Biochemist: The target is an ArsR regulatory protein from Burkholderiales: MEHATTQTASPRARPGAARAQRLQGSAGDLAVRVLKAMAHHERLVILCLLMDGELCVRDLERGVGMRQAALSQQLARLRAEDIVEADRQGRFMLYRIKTPQILAVVRALCSELAD

The starting nanobody, numbered sequentially along the chain, is: QVQLQESGGGLVQAGGSLRLSCAASGSTFISILTGWYRQAPGKQRELLASIWNDGDANYADSVKDRFTISRDNAKNTVYLQINSLKPEDTAVYYCNSKYWRNGFFTSSYWGQGTQVTVSS

The two are predicted to dock like this:
Amino acid sequence: MEHATTQTASPRARPGAARAQRLQGSAGDLAVRVLKAMAHHERLVILCLLMDGELCVRDLERGVGMRQAALSQQLARLRAEDIVEADRQGRFMLYRIKTPQILAVVRALCSELAD
Amino acid sequence: QVQLQESGGGLVQAGGSLRLSCAASGSTFISILTGWYRQAPGKQRELLASIWNDGDANYADSVKDRFTISRDNAKNTVYLQINSLKPEDTAVYYCNSKYWRNGFFTSSYWGQGTQVTVSS
């Protein structure tokens, strides 16, 4: 590097200004909630396991490598934030990602970053 | 690239049986977890049974007395034996298989489905 120049770049209208306004609505709130939920190692793994359909809790326990009590706490947190939903079919407790919109965010992160 | 192909569906009389197969190609590894699901028109896809690479299996209560999941790791194939079929079992049946990609994520693949139609 023959020459380093430090200068204050003039602000110009950013393409992202209109995008930032679009993210402040209900869609933006949802995206922030999902990102906050995923900003935890164990919750991220849970969501990645669920990205392609429902799983029973026993399979989630084994897949994540968590004991039942610890998994239950993380699932309760995800359920309280409306990220996942639960369905009891007898002794078969099932979890799934609640909406296609949330699923799209989870899939983008889990599939693209895993490569 | 893993590809899954379901087979064994068809038209069957109530009380009959079918054996569904989920054959995997494109990987030298067997799946760590495979699930059989079904989806009837207008309903959500529902999990019926799952099986781990070591044979540990789980069943939905609604089907545990009539359905059996099994696997043949040498053939890279997972089966669902579905017995005592009822018209309510009419659906497209899908398999989903998960593979380790790294210690943090899995890769997951779906088959295209096989139709099961149960007539009364």

Structural biologist: All structures and binding effects here come from prediction rather than measurement.

Biochemist: What does F104A/F105H/S108H do in the binder's CDR3?

Structural biologist: The modelled interaction gets much weaker. The two phenylalanines cover the target's H41, L44 and C48, whereas alanine only grazes C48 and H105 lies against target A114. H108 loses serine's hydrogen bond to target D52, and binder R101 loses its salt bridge to target D115. Lost nonpolar cover probably contributes. The starting design remains the template, the best so far.

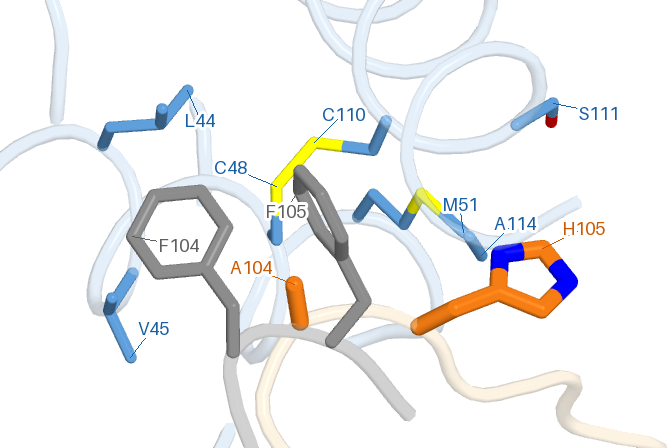
F105H and F104A near target L44, C48 and A114, with old side chains gray, new ones orange and target residues blue. In every panel, a dashed line is a polar contact in that particular model; the text follows the consensus of the predictions, so the two can differ.

Biochemist: And K98W/G103E, in the same loop?

Structural biologist: Predicted binding is essentially unchanged, so the template stays. Like lysine, W98 hydrogen-bonds to the target's L49 backbone and touches L55, and it also reaches G53. Position 103 has no steady contact either way. Framework L47 trades its backbone hydrogen bond from target E54 to Q89, so gains and losses may cancel.

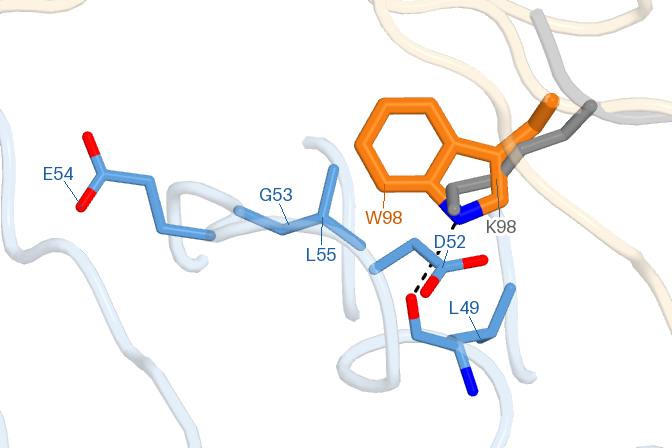
K98W with target L49, G53 and L55.

Biochemist: What about K98W/F105G/S107E?

Structural biologist: The modelled interaction gets stronger, and this variant becomes the template. W98 spreads its broad ring over target L49, D52, G53 and L55, without lysine's backbone hydrogen bond. G105 gives up contact with target L44 and C48, and E107 just brushes target D52. The framework again shifts from target E54 toward Q89. Since K98W also appears in the neutral variant, it cannot take the credit alone.

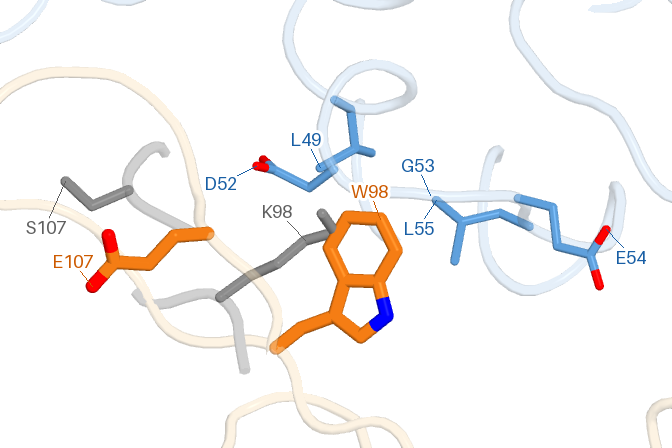
K98W and S107E beside target L49, D52 and L55.

Biochemist: How does D56L/Y59N in CDR2 fare, together with W98Y?

Structural biologist: Predicted binding drops sharply. Binder D56 forms salt bridges with target R58 and R62, while uncharged leucine merely rests against R62. N59 loses the backbone hydrogen bond to target R91, and Y98 keeps only target L55 of tryptophan's partners. Any of these losses could matter.

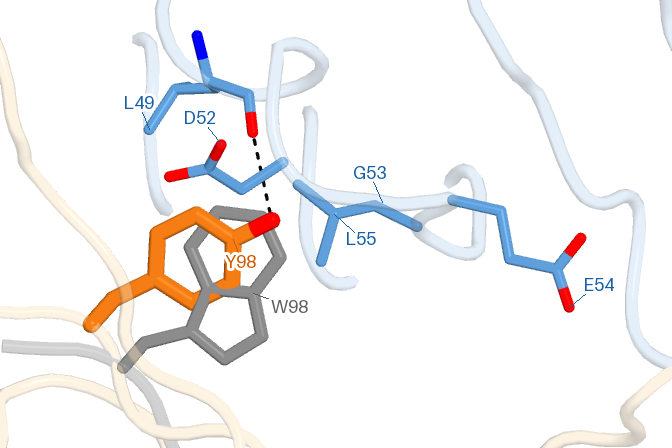
W98Y with target L49, D52, G53 and L55.

Biochemist: What comes of I32R/G103E?

Structural biologist: Predicted binding is improved, making this the template. Position 32, in CDR1, has no steady contact before or after. E103 now hydrogen-bonds to target H41 and lies against V45. Binder W100 gains target L49 and G63, and binder N102 bonds to the target's A114 backbone. Glutamate made no such contacts earlier, so its effect may depend on the surrounding loop, though R32 could contribute indirectly.

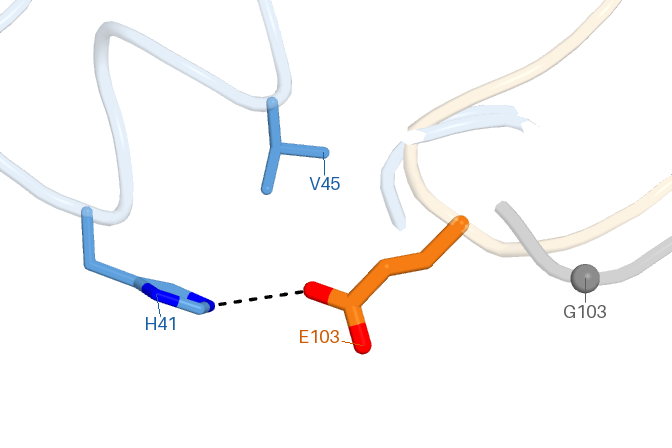
G103E near target H41 and V45, with the old binder laid onto the new pose.

Biochemist: And S50H/W52H/E107K?

Structural biologist: Predicted binding is greatly reduced, with no reliable placement of the binder. In the template, CDR2's S50 and W52 both hydrogen-bond to target D59, and W52 also covers target R62 and G63. Histidines may not reproduce that geometry. The charge reversal at 107 affects only a marginal contact with target D52.

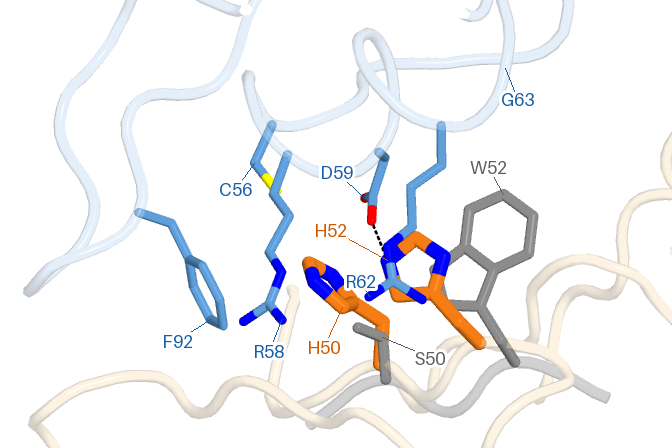
W52H and S50H around target D59, R62 and G63.

Biochemist: What happens with W52D/N58Y?

Structural biologist: The modelled interaction weakens greatly, and the pose is uncertain. Aspartate removes the tryptophan ring and would put negative charge beside target D59. Binder N58 sits against target R58 and F92 while hydrogen-bonding to R91, an arrangement tyrosine may not match.

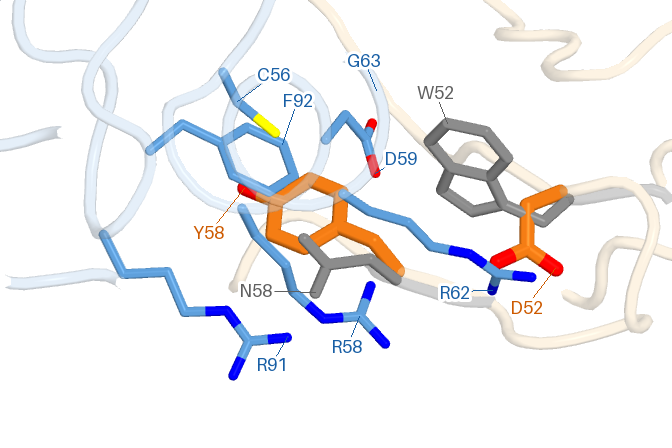
W52D and N58Y near target R58, D59 and F92, laid onto the template's pose.

Biochemist: How about D56Y/E103D?

Structural biologist: Predicted binding is reduced. Y56 touches target R62 but loses both salt bridges. D103 keeps the charge yet only skims target V45 and C48, apparently too short to bond with H41. The template stays.

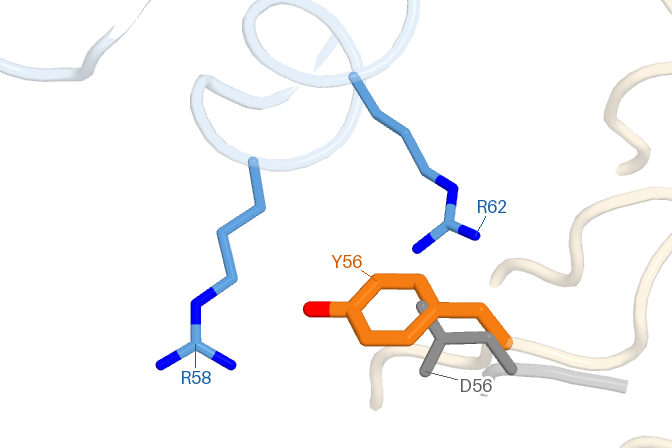
D56Y beside target R58 and R62.

Biochemist: And S50G/Y59N?

Structural biologist: Here the modelled interaction is far weaker, without a dependable pose. Glycine lacks the hydroxyl that bonds to target D59. Binder Y59 bonds to target R91 through backbone, so any effect of replacing its side chain may be indirect.

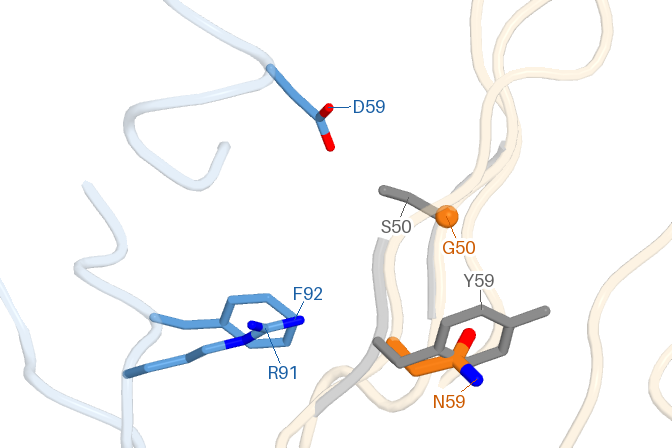
Y59N and S50G near target D59, R91 and F92, laid onto the template's pose.

Biochemist: What does D56P/F104H give?

Structural biologist: A large fall in predicted binding, and no trustworthy pose. Proline removes the charge facing target R58 and R62 and constrains the backbone. Binder F104 nestles among target H41, L44, V45, C48 and L113, a mostly nonpolar patch that probably suits histidine less well.

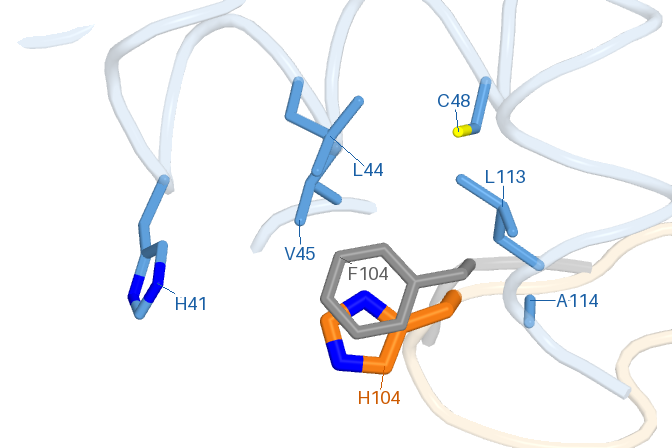
F104H among target H41, L44, V45, C48 and L113.

Biochemist: What about Y59R/G105F?

Structural biologist: Predicted binding is much reduced. The restored F105 contacts target L44, C48, L113 and A114, but binder E103 loses its hydrogen bond to target H41. Binder R59 loses the backbone bond to target R91 and brings like charge near it. The added nonpolar contact evidently fails to compensate.

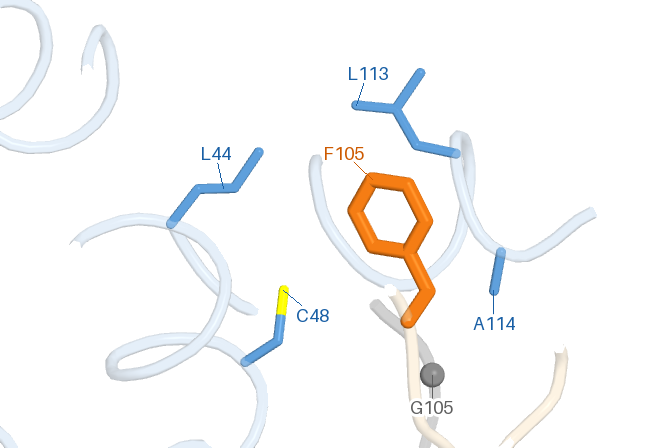
G105F against target L44, C48, L113 and A114.

Biochemist: And D56N/N58G/T106I?

Structural biologist: The modelled interaction becomes much weaker, leaving the pose unresolved. N56 lacks the charge for salt bridges, G58 has no side chain to offer target R58 and F92, and isoleucine lacks the hydroxyl with which binder T106 can bond to target D52.

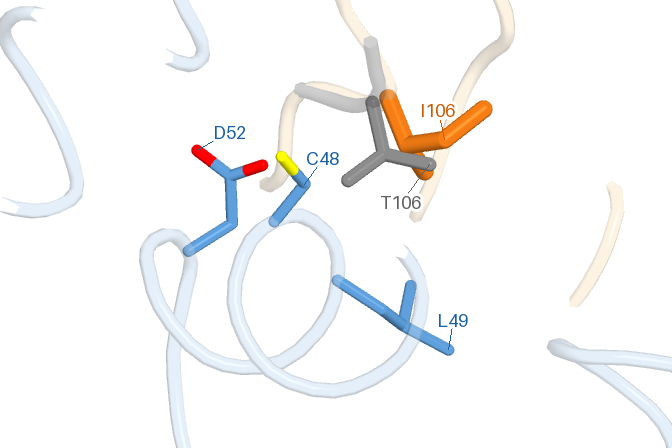
T106I near target C48, L49 and D52, laid onto the template's pose.

Biochemist: How does N58K/W98D do?

Structural biologist: Predicted binding falls steeply, and no convincing pose emerges. Lysine would sit near target R58 and R91, and aspartate would replace a broad ring beside target D52. Both risk charge repulsion.

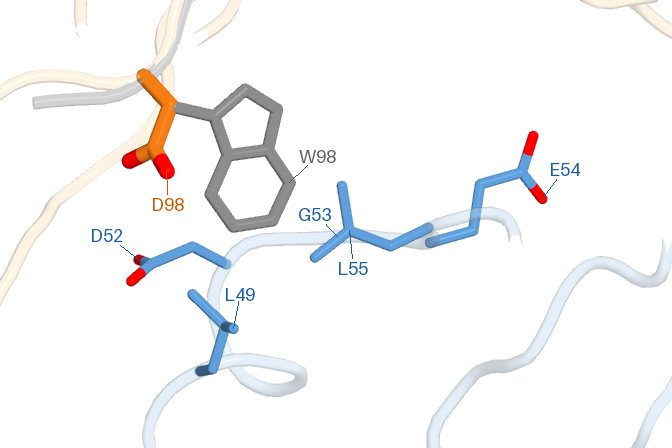
W98D beside target L49, D52 and L55, laid onto the template's pose.

Biochemist: And W52Q/N58W/E107N?

Structural biologist: The modelled interaction is far weaker, with the binder's placement in doubt. Glutamine can hydrogen-bond but lacks tryptophan's flat surface for target R62 and G63. W58 may fit poorly between target R58 and F92. Position 107 has little contact to lose.

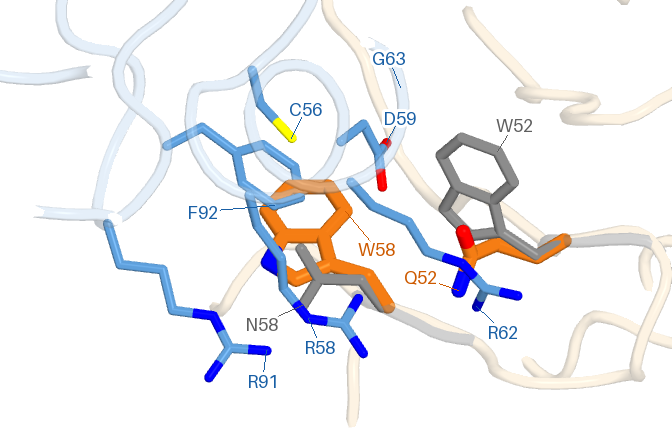
W52Q and N58W near target R58, R62 and F92, laid onto the template's pose.

Biochemist: What follows from S50D/D56G/E107F?

Structural biologist: Greatly reduced predicted binding, with no credible pose. D50 would confront target D59 with like charge, while G56 removes the partner of target R58 and R62. The role of F107 is unclear.

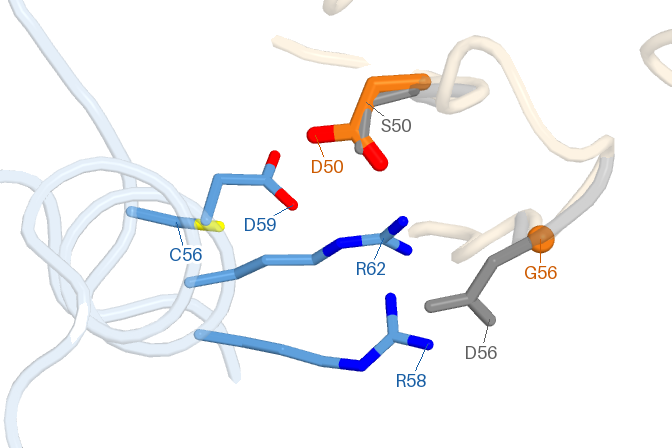
D56G and S50D near target R58, D59 and R62, laid onto the template's pose.

Biochemist: What about S50P/W98F?

Structural biologist: The modelled interaction gets much weaker, and the pose cannot be trusted. Proline cannot donate a hydrogen bond to target D59 and may distort the binder's strand. Phenylalanine offers target L49 and L55 a smaller ring than tryptophan.

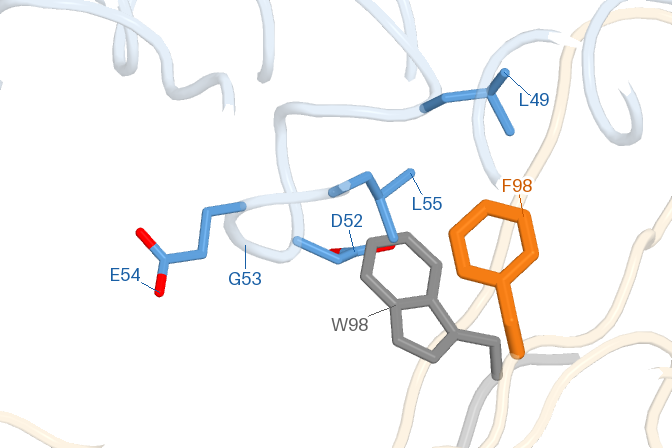
W98F with target L49, D52, G53 and L55.

Biochemist: And L33A/W98F/R101S?

Structural biologist: Predicted binding is again greatly reduced, without a settled pose. Alanine shortens the CDR1 side chain that leans on target D59, the ring at 98 shrinks, and serine replaces an arginine that only grazes target A114. The contacts cannot separate these effects.

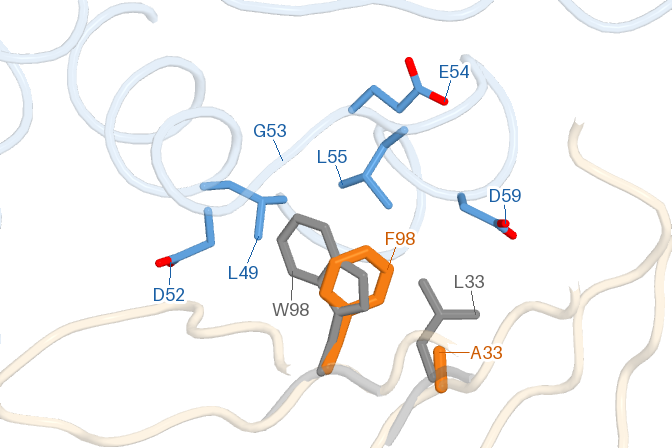
W98F and L33A near target L49, L55 and D59, laid onto the template's pose.

Biochemist: Which design comes out best overall?

Structural biologist: The template carrying I32R/K98W/G103E/F105G/S107E. Its modelled interface is confident, and its predicted binding is far stronger than the starting design's: QVQLQESGGGLVQAGGSLRLSCAASGSTFISRLTGWYRQAPGKQRELLASIWNDGDANYADSVKDRFTISRDNAKNTVYLQINSLKPEDTAVYYCNSWYWRNEFGTESYWGQGTQVTVSS

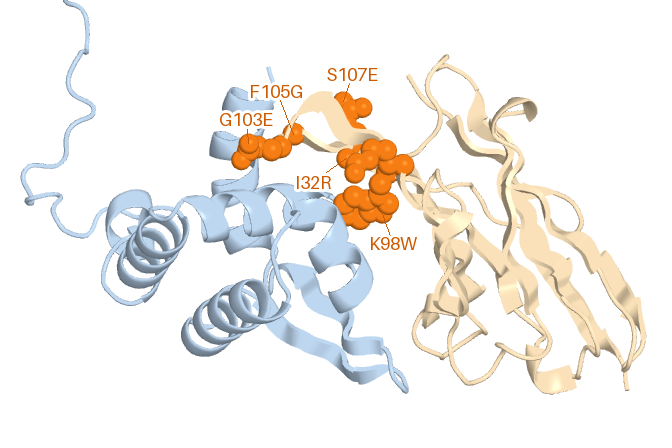
The final complex, target pale blue and binder pale orange, with side chains that differ from the start as orange spheres.

Biochemist: What does this target want from a binder?

Structural biologist: Every variant combines replacements, so individual preferences are inferences. In CDR2, the predictions favor a small hydrogen-bond donor at 50 and tryptophan at 52 for target D59, with aspartates at 54 and 56 for the target's R62 and R58. They also favor keeping binder N58 and Y59 beside target R91.

In CDR3, they favor tryptophan at 98 over target L49 and L55, a glutamate at 103 long enough to reach target H41, phenylalanine at 104 for the nonpolar patch, glycine at 105, and a hydroxyl at 106 for target D52. They disfavor shrinking those aromatic side chains, removing the charge at 56, and placing like charges beside the target's aspartates or arginines.